Mutating a minibinder against a UspA domain protein

The target is a UspA domain-containing protein from Nematostella vectensis.

Target sequence: MSKTESILFPVDGSDHSSRAFDYYLDKVKRADDQVLLAHIVEPTGIPTPTLAHGVTRSRAEWDTIMRRMEETAREITADYEKICEAENIPFQSIWGAGNAGEGICELAKNEGADFILIGNRGLGSIKRTLLGSVTDYVVQHSHVAVLIVPPK

Starting binder sequence: MPRIYELSSSDPDADARLVVIEDGGEFKFLPFVKLSRSSSEEEEEERRERAREAMIDLLLAVEELLEEAALQ

In silico complex, binder last:
């Protein structure tokens, strides 16, 4: 019996995200796939509360923060949504906030993703590492399969 | 050992989920909000507003609980 596979695709508006999605469409996609397009906003505006500090925000402050994050996520996911529509791929878009590696892993678990599709930044600094920091975290902490698309 | 808490809205039209990670007295908020799609732009905006308000309710509720815990 064929089962629908759910793919978590984190996007950040970068070329390596686009390259990863192109690779998926060309080499990986199956007819019954569905895609969860996710953008994790790494905030300077959402504090990590601690019991020692007692920092709280008003509803109005939270509303301002949430609207800004929503606008950013909608801008980043829009082109991928259009592609999914053109390819007749069922999809949902979701935004989150916080540390991207942690967010991707928690989202995959909570949404029941079958695997994570992630583009790797590659060699972007004087230190040559195989994986960027977010991809490295995801590979080490994910409970589901991770497909890494390297740069060209 | 980190503890992970998940809170979600009971409103089926407001798909908002808040993950809270506690490790050594330190808390991290990981909100997740689905972006609604509809043939009506007005309906999409209304659903997005409901999801946003649901997330704010969750965040405020968790902040209040953490503040109360700190007073004990």
């Amino acid at each position: 019996m064929s089962k629908t596979e759910s793919i978590l695709f984190p996007v950040d508006g970068s070329d390596h995200s686009s390259r990863a999605f192109d690779y998926y469409l060309d080499k990986v996609k199956r007819a019954d796939d569905q895609v969860l397009l996710a953008h994790i906003v790494e905030p300077t505006g959402i504090p990590t509360p601690t019991l020692a500090h007692g920092v709280t925000r008003s509803r109005a402050e939270w509303d301002t923060i949430m609207r800004r994050m929503e606008e950013t996520a909608r801008e980043i996911t829009a082109d991928y949504e259009k592609i999914c529509e053109a390819e007749n791929i069922p999809f949902q878009s979701i935004w989150g906030a916080g540390n991207a590696g942690e967010g991707i892993c928690e989202l995959a678990k909570n949404e029941g993703a079958d695997f994570i599709l992630i583009g790797n930044r590659g060699l972007g600094s004087i230190k040559r590492t195989l994986l960027g920091s977010v991809t490295d975290y995801v590979v080490q902490h994910s409970h589901v399969a991770v497909l890494i698309v390297p740069p060209k | 050992m980190p503890r992970i808490y998940e809170l979600s809205s009971s409103d089926p039209d407001a798909d908002a989920r808040l993950v809270v990670i506690e490790d050594g007295g330190e808390f991290k908020f990981l909100p997740f909000v689905k972006l609604s799609r509809s043939s009506s732009e007005e309906e999409e905006e209304e659903r997005r507003e409901r999801a946003r308000e649901a997330m704010i309710d969750l965040l405020l509720a968790v902040e209040e609980l953490l503040e109360e815990a700190a007073l004990q």

All structures and binding effects here are computed rather than measured, and may be mistaken.

1. The first candidate changes binder Phe27 to Asp, at a strand position that rests against target Leu51. The predicted effect on binding is neutral. The aspartate only grazes target Ala52, and binder Arg17 loses contact with target Asn110, so neither original contact seems essential. The starting design remains the reference.

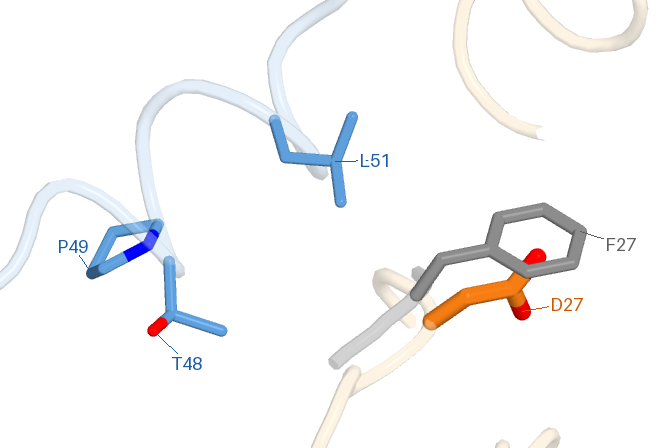
Phe27 to Asp near target Thr48, Pro49 and Leu51, with the old side chain gray, the new one orange and target residues blue. Here and below, any dashes link polar atoms that lie close in one sampled model; the text goes by what most predictions agree on, which may be fewer bonds.

2. Binder Arg52, on the helix, forms salt bridges with target Asp63 and Glu70 and lies against Met66 and Arg67. With Arg52 to Ala, binding drops in the model. Alanine keeps only a faint touch on Met66, and binder Leu59 loses that methionine too. The arginine's reach and charge apparently outweigh any repulsion from target Arg67, and it stays.

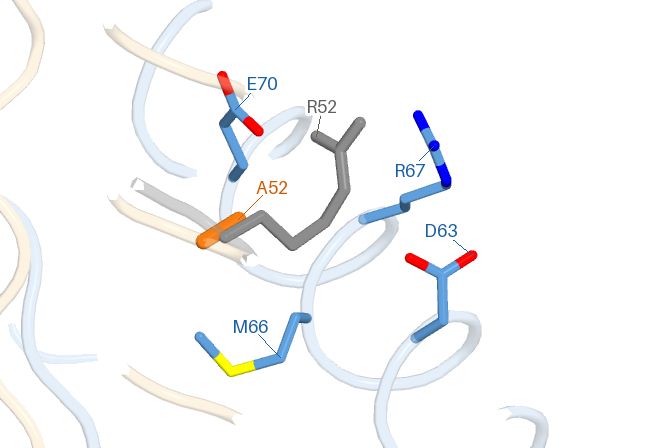
Arg52 to Ala, with target Asp63, Met66, Arg67 and Glu70.

3. Binder Phe29 to Tyr adds a hydroxyl to a strand residue that contacts target Pro49. Relative to the reference, it raises predicted affinity. Tyr29 nestles against target Leu51, Ala52, His53 and Trp62, hydrogen bonds to His53 and pairs backbones with Leu51. Binder Phe27 gains a backbone hydrogen bond to His53, and binder Glu63 a salt bridge to target Arg57. A ring that can also hydrogen bond probably helps settle this target loop against the binder. This candidate becomes the reference.

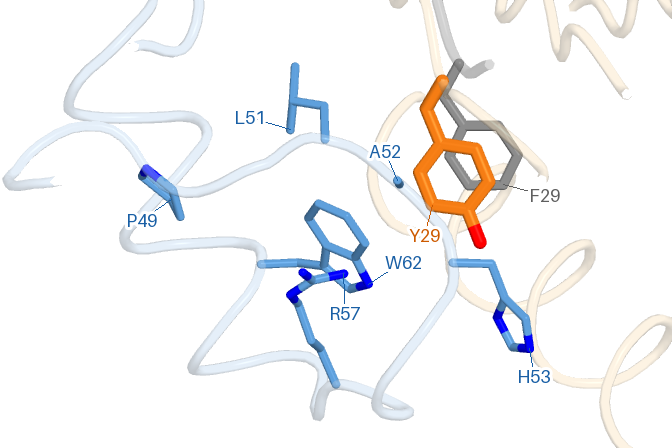
Phe29 to Tyr, with target Pro49, Leu51, Ala52, His53, Arg57 and Trp62.

4. Binder Val33 pairs its backbone with target Trp95 and leans against that residue. For Val33 to Ile, the computed verdict is neutral. Isoleucine does both jobs, as one might expect of another beta-branched residue in a strand, though binder Glu63 loses its salt bridge to target Arg57. Valine is retained.

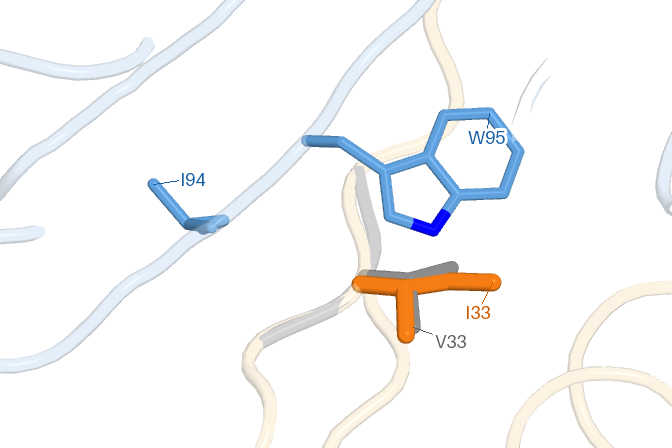
Val33 to Ile, with target Ile94 and Trp95.

5. Binder Pro31 touches target Leu51 and Ala97 and makes a backbone hydrogen bond with the latter. With Pro31 to Phe, modelled binding falls. The ring keeps the Ala97 bond and reaches target Ile46, Met66, Trp95 and Gly96, but binder Phe27 and Tyr29 lose their backbone bonds to target His53 and Leu51. The extra bulk likely displaces the loop, costing more than the new packing returns. Proline stays.

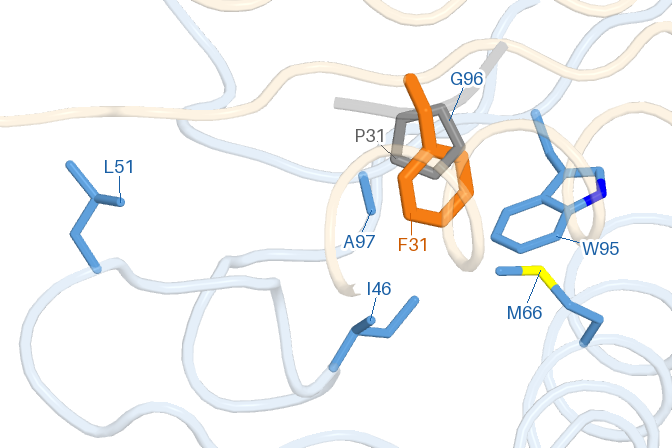
Pro31 to Phe, with target Ile46, Leu51, Met66, Trp95, Gly96 and Ala97.

6. This candidate combines binder Arg48 to Leu and Leu59 to Phe. Arg48 forms a salt bridge with target Glu70, close to Arg74, while Leu59 lies against target Trp62 and Met66. Together the mutations lower predicted affinity. Leu48 touches Glu70 and Trp95 but cannot pair charges, and Phe59 trades Met66 for Pro49. Hydrogen bonds to target Leu51 and His53 also go, although binder Glu45 gains a salt bridge to Arg74. Either mutation could be responsible, and neither is kept.

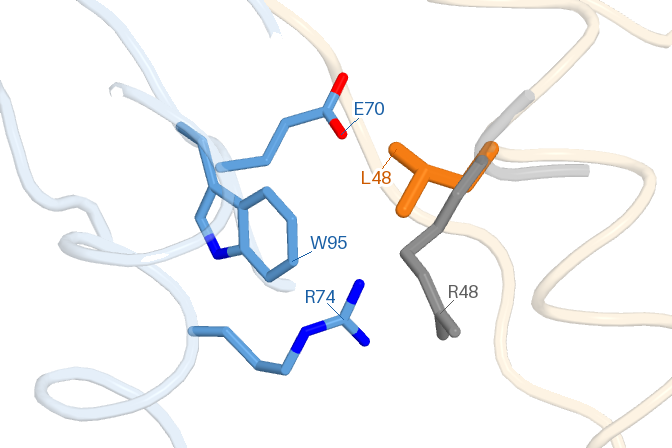
Arg48 to Leu, with target Glu70, Arg74 and Trp95.

7. Binder Val19 to Asp is paired with Arg52 to Phe. The valine just brushes target Asn110, and the arginine bridges target Asp63 and Glu70. The prediction is strongly unfavorable. Asp19 hydrogen bonds to Asn110 but sits near the like charge of target Glu106. Phe52 covers target Met66, Arg67 and Glu70 without salt bridges, and the backbone bonds to the target loop disappear. Lost attraction and added repulsion plausibly compound, and the reference stands.

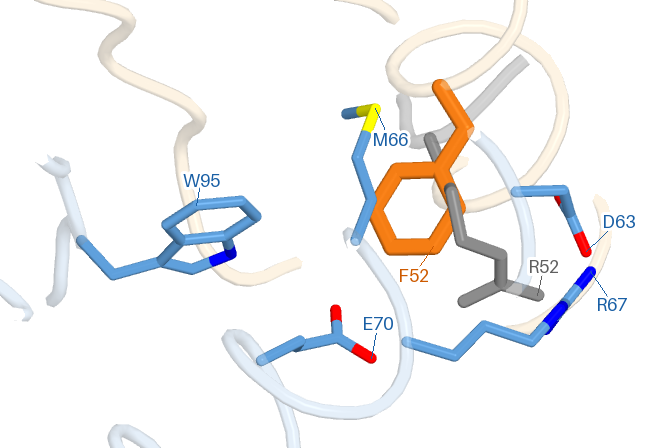
Arg52 to Phe, with target Asp63, Met66, Arg67, Glu70 and Trp95.

8. Binder Glu67, on the helix, makes only glancing contact with target Thr56. With Glu67 to Ala, binding holds steady in the model. The alanine is just as marginally involved, now near target His53, which suggests a peripheral position. The mutation is not carried forward.

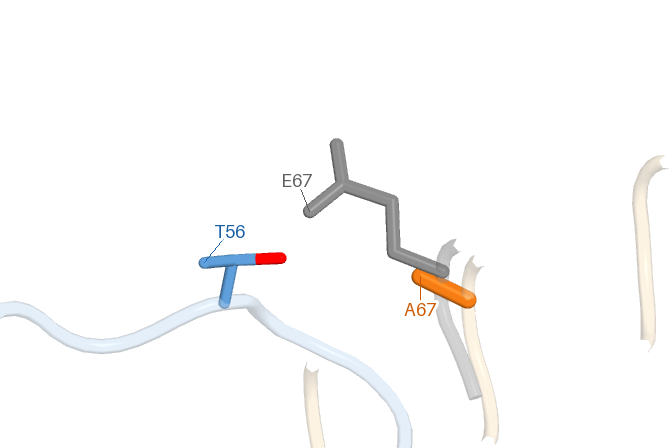
Glu67 to Ala, with target Thr56.

9. Binder Glu22 to Gln accompanies Val33 to Ile. Glu22 has no persistent target contact, while Val33 pairs with target Trp95. Predicted affinity stays at the reference level. Gln22 also stays off the interface and Ile33 preserves the Trp95 contacts, so little changes where the chains meet. Neither is adopted.

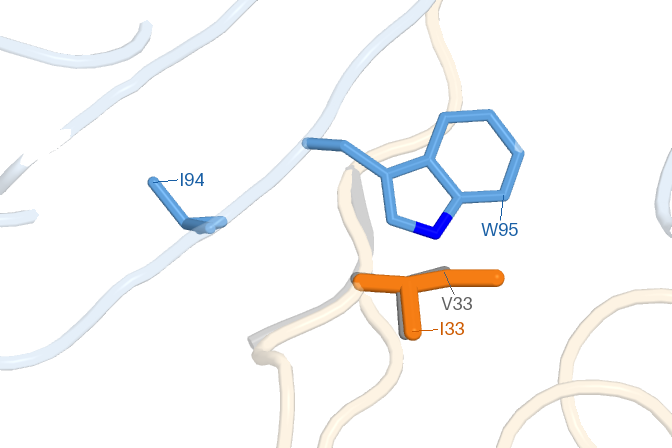
Val33 to Ile, with target Ile94 and Trp95.

10. Here the binder mutations are Arg37 to Phe and Arg52 to Gln. Arg37, in a loop, forms salt bridges with target Glu81 and Glu85 and touches Phe91; Arg52 pairs with target Asp63 and Glu70. The computed effect is a large loss. Phe37 still contacts Glu81 and Phe91, and Gln52 keeps only target Met66. The backbone bonds to target Leu51 and His53 vanish too. Leaving both acidic patches without these partners is the likely cause, though the shares cannot be separated. Both arginines stay.

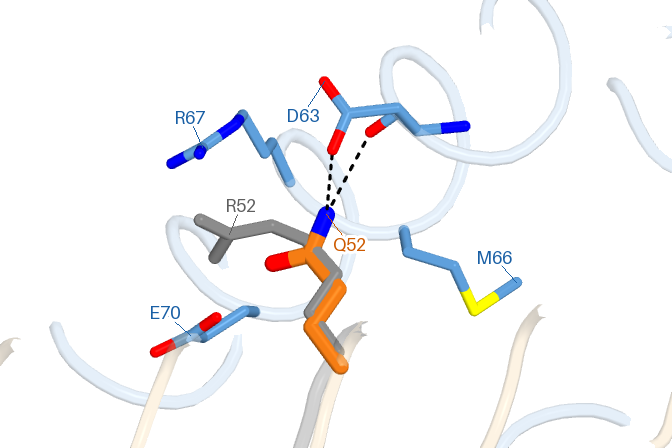
Arg52 to Gln, with target Asp63, Met66, Arg67 and Glu70.

11. Binder Glu6 to Ser comes with Leu30 to Tyr. Glu6 skims target Asn110, and Leu30 sits against target Gly98 and Glu102. Modelled binding declines. Ser6 makes no lasting contact, while Tyr30 adds target Asn99 and Gly103 and hydrogen bonds to Glu102. Elsewhere, binder Tyr29 loses its hydrogen bond to target His53, and binder Glu53 its salt bridge to target Arg59. The larger ring may shift the binder, but its effect is not isolated. The pair is set aside.

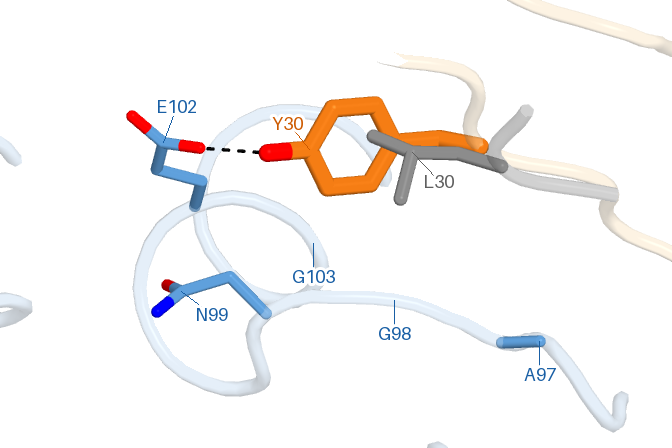
Leu30 to Tyr, with target Ala97, Gly98, Asn99, Glu102 and Gly103.

12. Binder Lys34 to Ile and Leu35 to Gln alter adjacent strand positions. Lys34 contacts target Gln92 and Ile94 and forms a salt bridge with Glu111; Leu35 touches target Arg74 and Trp95 and pairs backbones with Ser93. Predicted affinity is about level with the reference. Ile34 keeps only Ile94, while Gln35 preserves the leucine's contacts. Binder Arg17 picks up a salt bridge to Glu111, perhaps compensating for the lysine. The reference is unchanged.

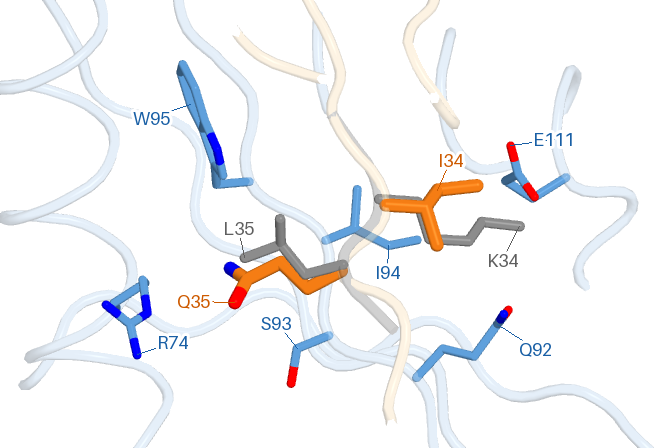
Leu35 to Gln and Lys34 to Ile, with target Arg74, Gln92, Ser93, Ile94, Trp95 and Glu111.

13. Binder Arg48 to Lys and Leu59 to Val replace a salt-bridge partner of target Glu70 and a side chain spanning target Trp62 and Met66. The model's call is unfavorable. Lys48 stays near target Arg74 but no longer bridges to Glu70, Val59 misses Met66, and binder Glu63 loses its polar contacts with target Arg57 and Trp62. As in candidate 6, both the salt bridge and the methionine contact are gone, so either may matter. Neither mutation is kept.

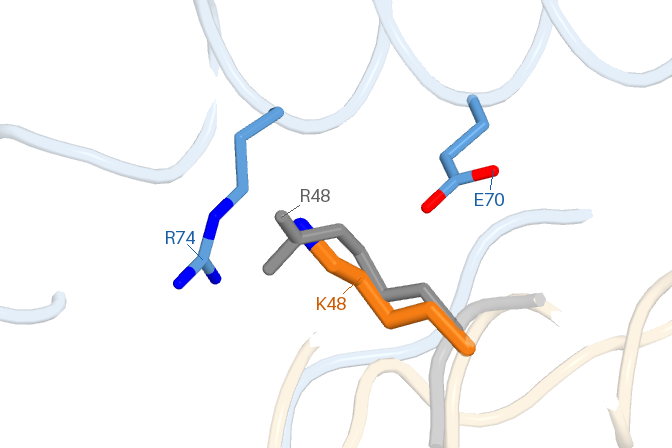
Arg48 to Lys, with target Glu70 and Arg74.

14. Binder Glu6 to Arg is combined with Leu35 to Val. Glu6 lies at the fringe by target Asn110, and Leu35 contacts target Arg74, Ser93 and Trp95. Binding rises in the model. Arg6 forms a salt bridge with target Glu106, despite nearby Lys109, and binder Arg17 now hydrogen bonds to the backbone of Asn110. Val35 retains just a light touch on Ser93. The new charge pair is an appealing explanation, but valine's preference for strands could also contribute. Both mutations enter the new reference.

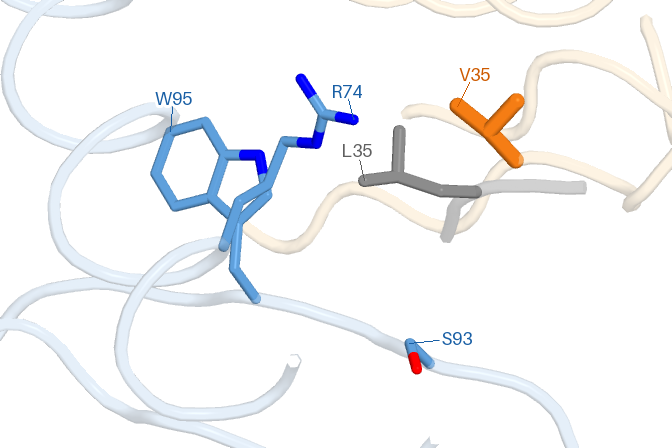
Leu35 to Val, with target Arg74, Ser93 and Trp95.

15. This candidate carries binder Phe32 to Tyr and Leu59 to Pro. Phe32 sits among target Ile40, Gly96, Gly103, Glu106 and Leu107, while Leu59 meets target Trp62 and Met66. Predicted affinity falls far below the reference. Tyr32 shifts toward Ile94 and hydrogen bonds to target Asn110 and Glu111. Pro59 loses Met66, and binder Phe27 loses its backbone bond to target His53. The hydroxyl may not suit the largely nonpolar pocket, and proline probably distorts the helix; either could dominate. Both are discarded.

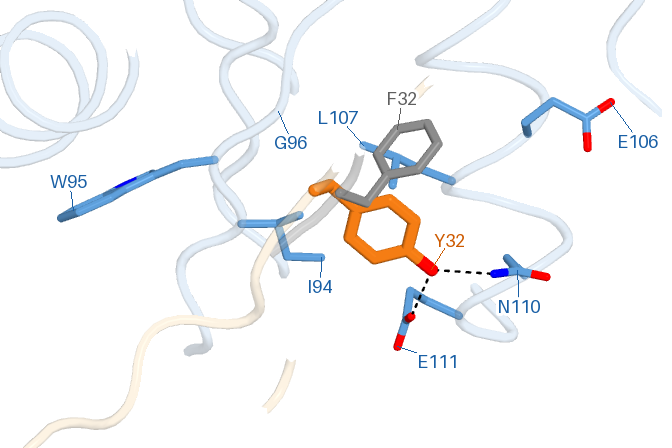
Phe32 to Tyr, with target Ile94, Trp95, Gly96, Glu106, Leu107, Asn110 and Glu111.

16. Binder Ile56, on the helix, rests against target Arg59, Trp62 and Asp63. For Ile56 to Val, the computed effect is neutral. Valine keeps the same partners, and binder Pro31 and Met55 gain contact with target Met66, so the missing methyl group seems dispensable. The reference stays as it is.

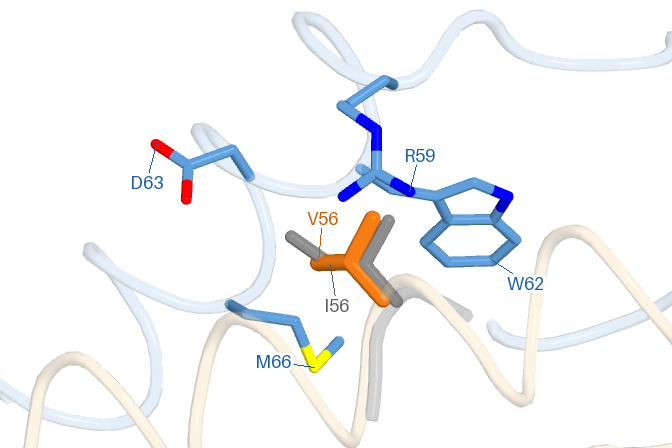
Ile56 to Val, with target Arg59, Trp62, Asp63 and Met66.

The best design is candidate 14, carrying Glu6 to Arg, Phe29 to Tyr and Leu35 to Val. It is predicted to bind far better than the starting design, with a confidently modelled interface.

Final binder sequence: MPRIYRLSSSDPDADARLVVIEDGGEFKYLPFVKVSRSSSEEEEEERRERAREAMIDLLLAVEELLEEAALQ

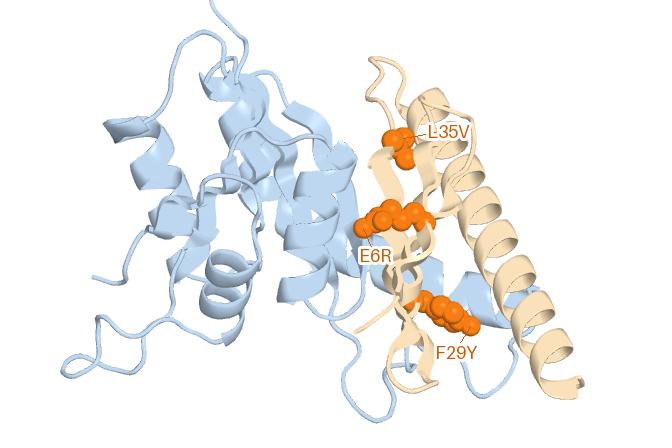
The final complex, with the target pale blue, the binder pale orange and side chains that differ from the start as orange spheres.

For this target, the predictions favor a binder strand that pairs with target Trp95 and Ala97 and holds the Leu51 to His53 loop. On that strand they favor tyrosine at binder position 29, compact proline at 31 and valine or isoleucine at 33. Phe32 and the helix's Leu59 supply nonpolar contacts that look worth keeping, though neither was changed alone.

The target's acidic patches appear to want arginine: binder position 52 for target Asp63 and Glu70 most clearly and, on the evidence of paired mutations, 48 for Glu70, 37 for Glu81 and Glu85, and 6 for Glu106. Binder positions 22, 27, 34, 35, 56 and 67 tolerate the changes tried. The predictions argue against removing those arginines, placing an acid beside target Glu106, putting proline in the helix, or adding bulk at binder positions 30 and 31, where extra contacts come with a looser hold on the target loop.